Fitting a Minibinder to a GNAT Family Acetyltransferase

How does a small helical protein cover a greasy patch while accommodating the polar groups around it? This site on a GNAT family acetyltransferase from Rossellomorea presents leucine, isoleucine and phenylalanine side chains alongside charged arginines and a strand with exposed backbone. Burying hydrocarbon is generally favorable, but a polar group taken out of water needs a new partner.

Target sequence: MAIRTPRPTDRAALHGFFRLVIEDTYRKEGIAHLVDDMEEEIRYKKSLLQRQGEERFFLLAERGAQIIATIEYGPASELIVDLTSGAYRGIPEVGTVFVHPDHQRIGVGTLMVNAMLLILLGRGVETFCLDSGYARAQTVWKKRFGEPDHRFIDHWGEGMNHLIWKRSVRSQIVF

Starting binder, 77 residues: MEEFYEFLKENLPEKDYKKLVKIFERLEADEKGQNAAKNFQKLLEIMESEHAEEKFKGLEKILKKKYPKEVDEVLKE

Co-folded model of the target and the binder:
């Protein structure tokens, strides 16, 4: 397994990878019928990748020719900024922490977060934020980062909360 | 560790790789540090070298946080 930045030649494979993971997430969350929302999220992630090397910094993990994970950071999303009433504007957001469904639950996500946080620390970034509206991801982030700093109850509908964490980079590198 | 030190030599300026080698050797001398050294080694080896300087700065910062005595001993020489 190797972790590297994407090249322009990776774009098509990354687009397919985003679709595969987002579709899998929607199935597991029981919301696969929300096709328009799913397609909008896929388009959004493609738009973040288009900014790679500018305001976004992606890492991908590959095994052989297969992409098995991603992570990126960049400016906090407008959703995060809006939900925090502007308080998180200027705080880097870590997101798009995707792991191929066939490679989940074997520590790849943990490695991707550690790799990104190591780079962030070297760049002098001391603080980051992260959010999720998906129950499975929320369970993972609670285990890794503890309780969220912000909870928006029923933001996406009854029982569908949105959670936001703000964390110190150097406190969150786990080995 | 020999392969890891060659990896560092190939990807960092001489002064930076020598500093990191000394820190890792100091950690390896202590049972508490051995597992941490191996885990950082594995992560660094799977990360491609195009951001080597940033990886090294980050590694030094986290090692200073987690192993301040050991790092201070090495860096003061």

All structures here are predictions, and the changes in binding come from a computational assessment of them, not from measurement. Each trial mutates the template, meaning the best binder so far.

Trial 1 introduces N39E, F40L and E48M, and predicted affinity is far lower. In the template, N39 and F40 rest against target F175, while E48 touches target R4 and forms a backbone hydrogen bond with target I3. The variant cannot be placed reliably on the target, so the cause remains open.

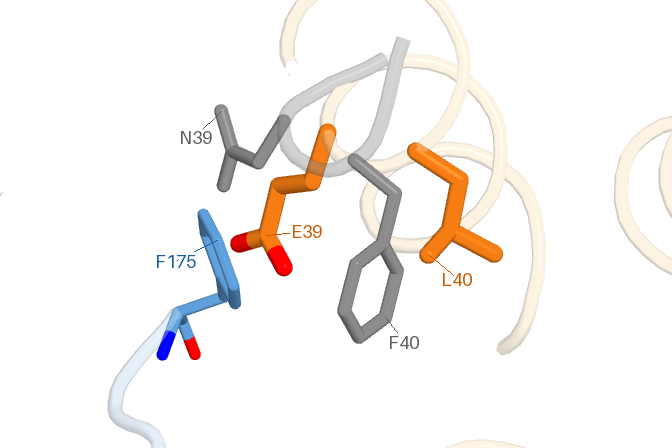
N39E and F40L near target F175, with the variant overlaid on the template's pose, old side chains in gray, new ones in orange and the target in blue. The close-ups each come from a single predicted structure, whose polar contacts are dashed; only those that persist from model to model count as bonds in the text.

Trial 2, M47L with E54Q, gives much lower predicted affinity. The template's M47 lies against target I3, A115 and I119, and its E54 forms a salt bridge with target R123. Leucine branches where methionine is slender, and glutamine lacks the charge. Either could matter, but the variant has no dependable bound model.

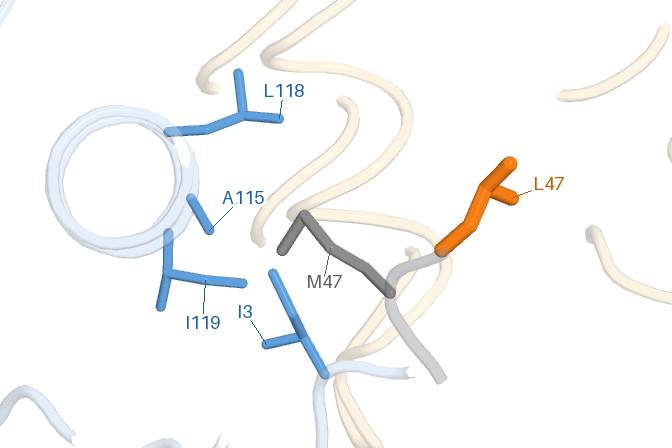
M47L overlaid on the template's pose, beside target I3, A115, L118 and I119.

Trial 3 combines E54N, L59F and K61R. Predicted affinity is again far lower, and the binding mode is uncertain. The charge facing target R123 is removed, binder L59 grows where it only grazed target L118, and arginine replaces a lysine that hydrogen-bonds to the backbone of target L121. These effects cannot be separated.

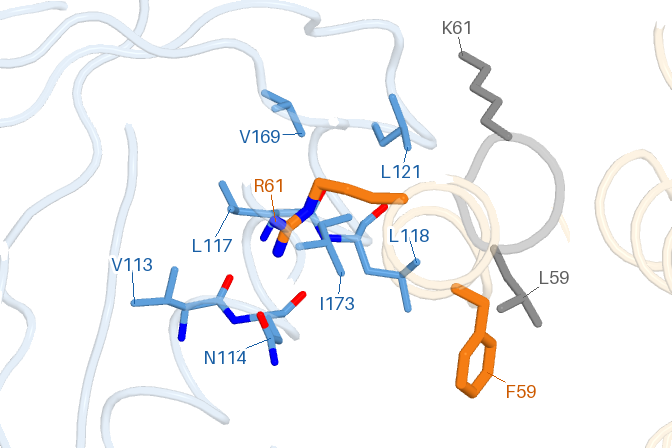
K61R and L59F superimposed on the template's pose, with target residues including L118, L121 and I173.

Trial 4 makes I46L, S49I and K65S, and predicted affinity is far higher. In binder helix 3, L46 keeps the backbone hydrogen bond and packing with target I3 and also reaches target M1 and L111. Binder I49, in a loop, finds no consistent partner, and S65 gives up most of the lysine's contact with target R170. Leucine's broader nonpolar contact is a plausible cause, though it is not tested alone. This variant becomes the template.

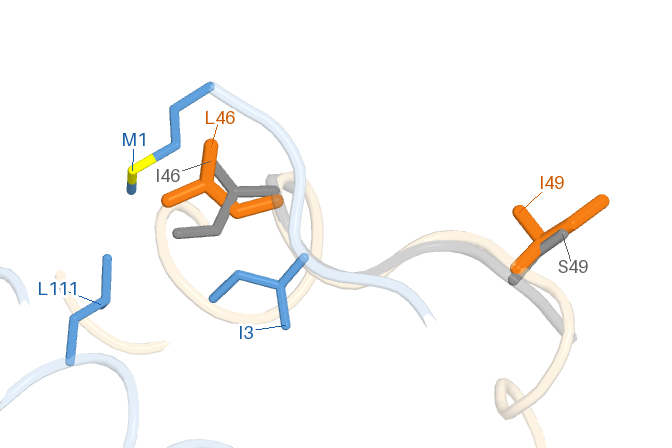
I46L and S49I, shown with target M1, I3 and L111.

Trial 5 pairs K55L with I62Y in helix 4, giving higher predicted affinity. Where lysine only brushed target L118 and I119, leucine settles against both. Tyrosine retains target I173 and exchanges target L121 and R170 for F175. Both mutations appear to match nonpolar surfaces to each other, and both are carried forward.

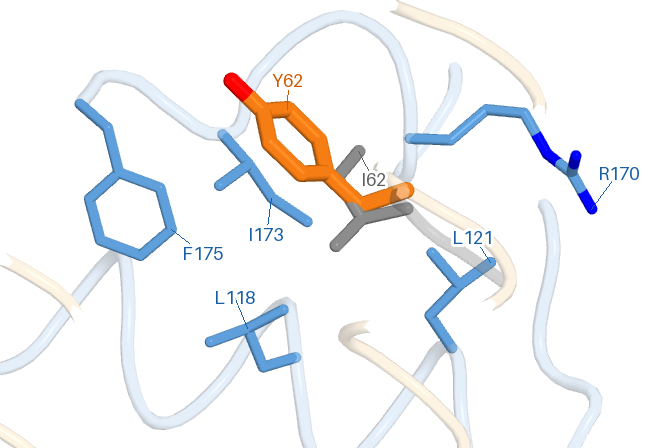
I62Y among target L118, L121, R170, I173 and F175.

With N35K, F40L and H51D in trial 6, predicted affinity is higher. Binder position 35 has no lasting contact before or after. L40 keeps target F175 but loses L118, and D51 gives up the histidine's contacts with target T5 and F57. Meanwhile, binder L43 gains target N114 and F175, and binder M47 regains target A115. The benefit may therefore be indirect, through better seating of neighbors. All three mutations join the template.

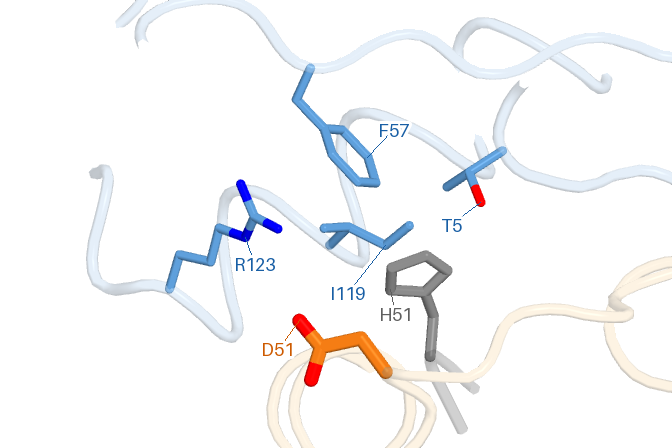
H51D with target T5, F57, I119 and R123.

Trial 7 tests A36Y and S65N, and predicted affinity is much lower. Tyrosine in helix 3 touches target F175 just as alanine did, asparagine meets target R170 more fully than serine, and binder I49 loses a contact it has by now made with target R4. The large ring may crowd the interface, but the contacts hardly explain so large a drop.

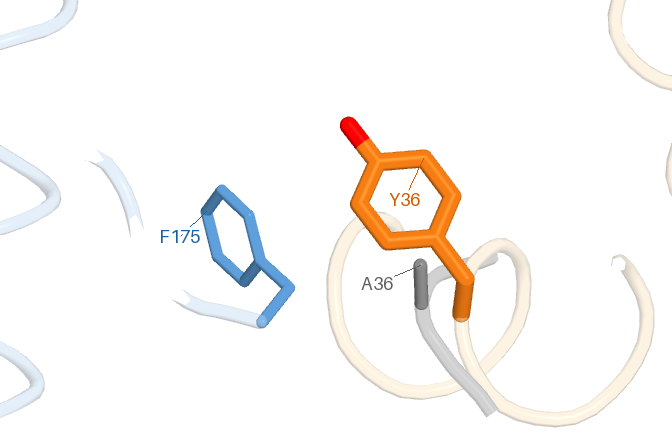
A36Y beside target F175.

Trial 8 brings A29K, K38F and K64E, leaving predicted affinity about the same. None of these positions engages the target consistently in either form, which probably explains their tolerance. The template is retained.

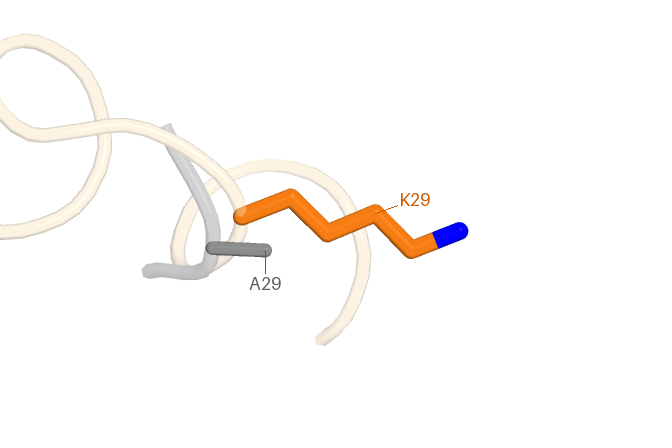
A29K, with no target residue near enough to draw.

Trial 9 makes G58F, L59F and S65Y in helix 4. Predicted affinity is far lower, and no reliable complex emerges. In the template, G58 skims target L118, L121 and G122, while binder L59 and S65 lightly touch target L118 and R170, respectively. Light contact need not mean spare room: aromatic rings here may hold the surfaces apart.

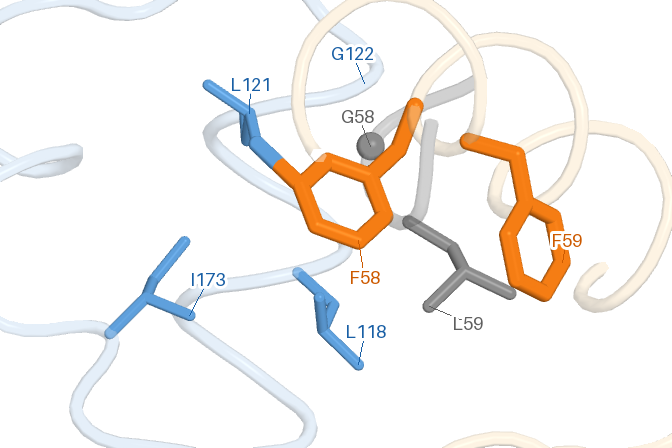
G58F and L59F with target L118, L121, G122 and I173.

Trial 10, L40V with L59K, also has far lower predicted affinity and no trustworthy placement. Valine shortens the side chain against target F175 and suits helices less well. Since binder L59 scarcely meets the target, it may instead support the binder's own fold, which a charge could disturb.

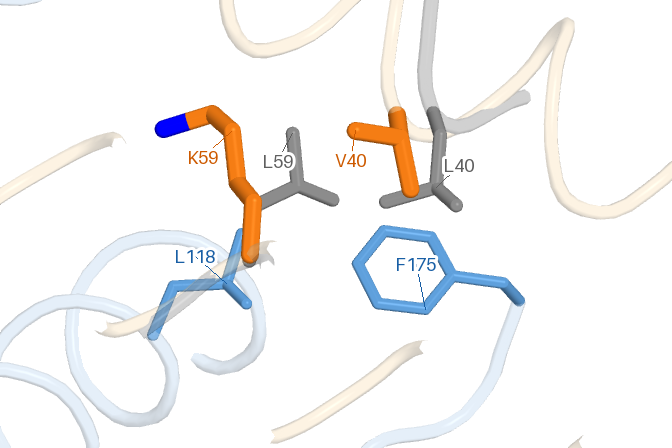
L40V and L59K with target L118 and F175.

In trial 11, L40F, Y62I and S65E yield lower predicted affinity. F40 still meets target F175, I62 adds target L121 and R170 to the tyrosine's partners, and E65 forms a salt bridge with that arginine. The contacts do not explain the loss, a reminder that touching more residues need not improve a fit.

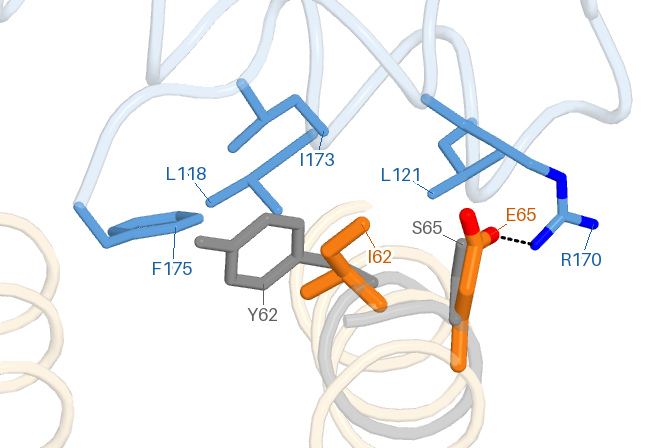
Y62I and S65E near target L118, L121, R170, I173 and F175.

Trial 12 restores two starting residues through L40F and I49S. Predicted affinity is lower. Phenylalanine regains target L118, and serine loses the isoleucine's contact with target R4. Binder L43 leaves target N114 and F175, and binder M47 leaves target A115, reversing the gains of trial 6. This supports the idea that L40 helps its neighbors settle, although I49S may contribute.

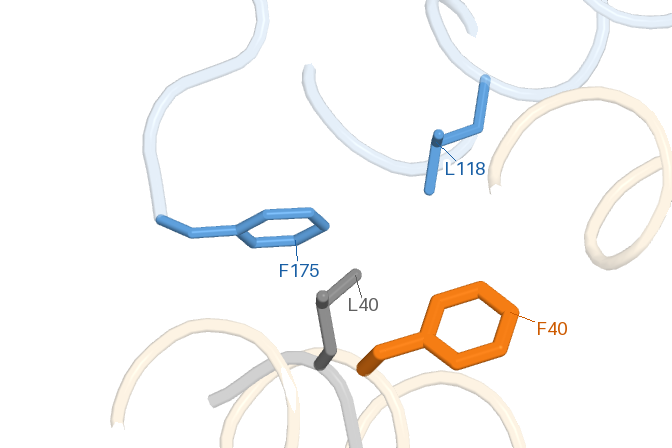
L40F beside target L118 and F175.

Trial 13 applies L40F, I49S and Y62I, and predicted affinity is far lower than the template's. Only Y62I distinguishes it from trial 12, so the steeper fall favors tyrosine in this background. Isoleucine loses target L118 while picking up L121 and R170. The broad ring probably fits the surface formed by target L118, I173 and F175 better.

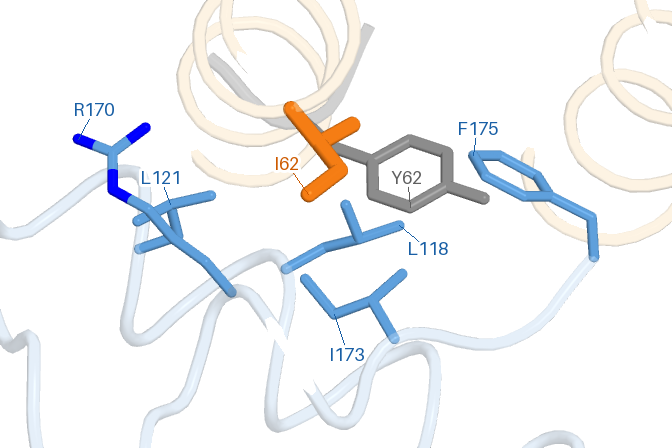
Y62I with target L118, L121, R170, I173 and F175.

For trial 14, the mutations are L43V, I49W and D51T, and predicted affinity is much lower. In helix 3, valine keeps target L111 and F175 but no longer reaches N114 or A115. Tryptophan loses target R4, and threonine makes only glancing contacts. Shortening binder position 43 may leave the target helix poorly covered, though the loop mutations could share the blame.

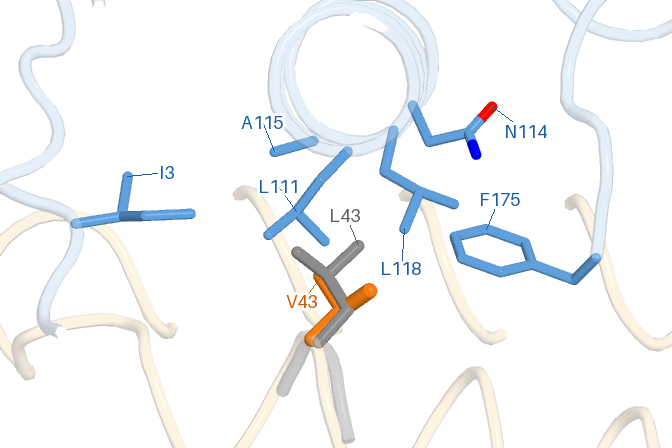
L43V with target residues including L111, N114, A115 and F175.

Trial 15 alters helix 3 with L40Y, L43F and L46G, for a far lower predicted affinity. Y40 still meets target F175, but F43 trades target N114 and A115 for L118. G46 loses both the packing and the backbone hydrogen bond with target I3. Glycine has the atoms for that bond, so its flexibility or a shift caused by the new rings may be responsible.

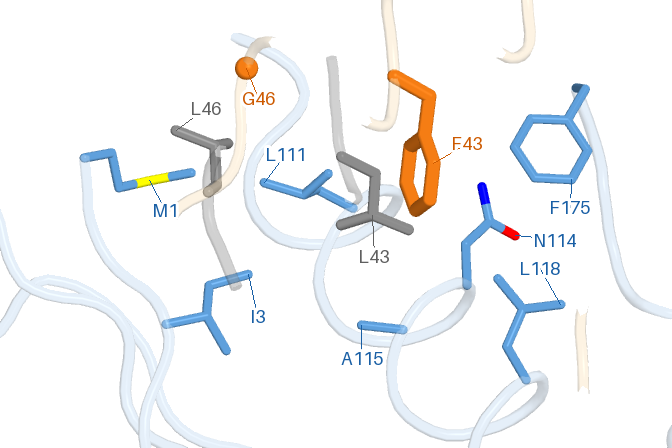
L43F and L46G with target residues including M1, I3, N114, A115 and L118.

Trial 16 introduces L46A, L55P and Y62I. Predicted affinity comes out lower. Alanine preserves the bond to target I3 but loses M1, and proline, which also lacks a backbone hydrogen donor, leaves target I119 and only grazes L118. I62 loses target L118 as well, while gaining L121 and R170. Thinner coverage of the nonpolar patch is a reasonable joint explanation.

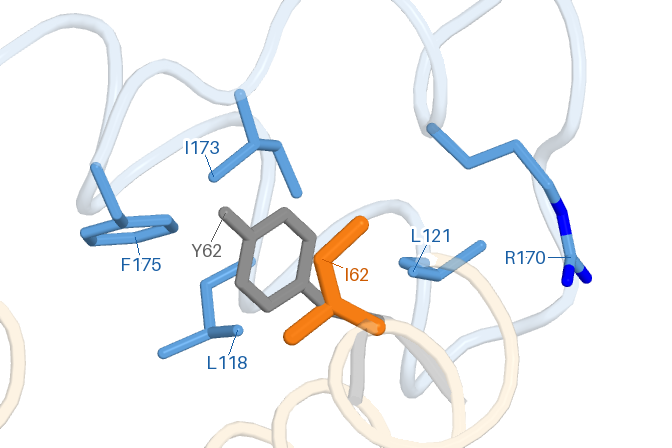
Y62I against target L118, L121, R170, I173 and F175.

Trial 17 couples E48F with Y62V, and predicted affinity is lower. In the loop, F48 keeps the contact with target A2 and the backbone bond to target I3. Valine holds target I173 and F175 but misses L118, and binder L55 loses target I119. This fits a preference for a larger residue at binder position 62, without isolating it.

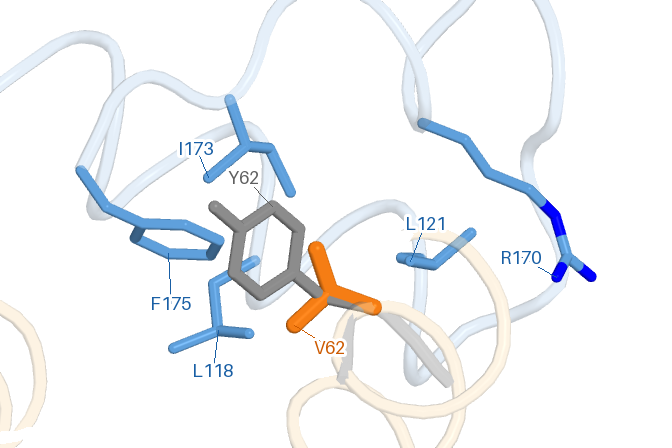
Y62V with target L118, L121, R170, I173 and F175.

The best design is the template from trial 6, with far higher predicted affinity than the start. It carries N35K, F40L, I46L, S49I, H51D, K55L, I62Y and K65S.

Final binder: MEEFYEFLKENLPEKDYKKLVKIFERLEADEKGQKAAKNLQKLLELMEIEDAEELFKGLEKYLKSKYPKEVDEVLKE

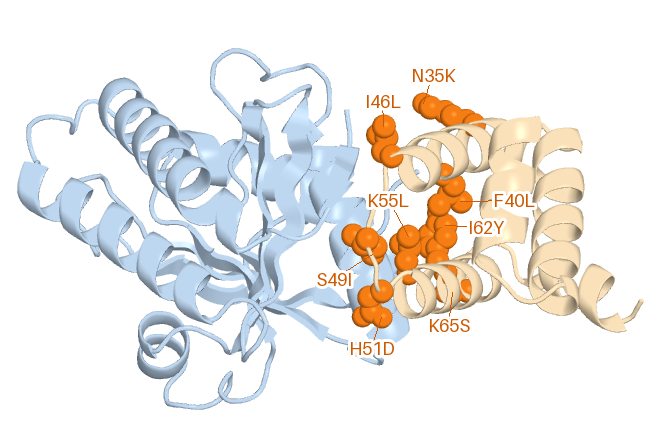
The whole final complex, with the target pale blue, the binder pale orange and side chains that differ from the start as orange spheres.

The predictions favor a binder that covers this target's nonpolar surface with well-sized side chains. Binder L43 spans target L111, N114, A115 and F175, with binder A36, N39 and L40 also gathered around that phenylalanine. Leucine at binder position 55 covers target L118 and I119, and tyrosine at 62, the best isolated preference, meets target L118, I173 and F175. Along the target strand, binder L46 and M47 supply nonpolar packing, while the backbones of binder positions 46 and 48 bond to target I3. Binder E54 and K61 provide polar partners for target R123 and the backbone of target L121, though neither is tested alone.

Judging from mutations made in groups, the predictions disfavor large rings at binder positions 36 and 58, replacing leucine at 43 or 59, trimming 46, 55 or 62, and removing the charge at 54.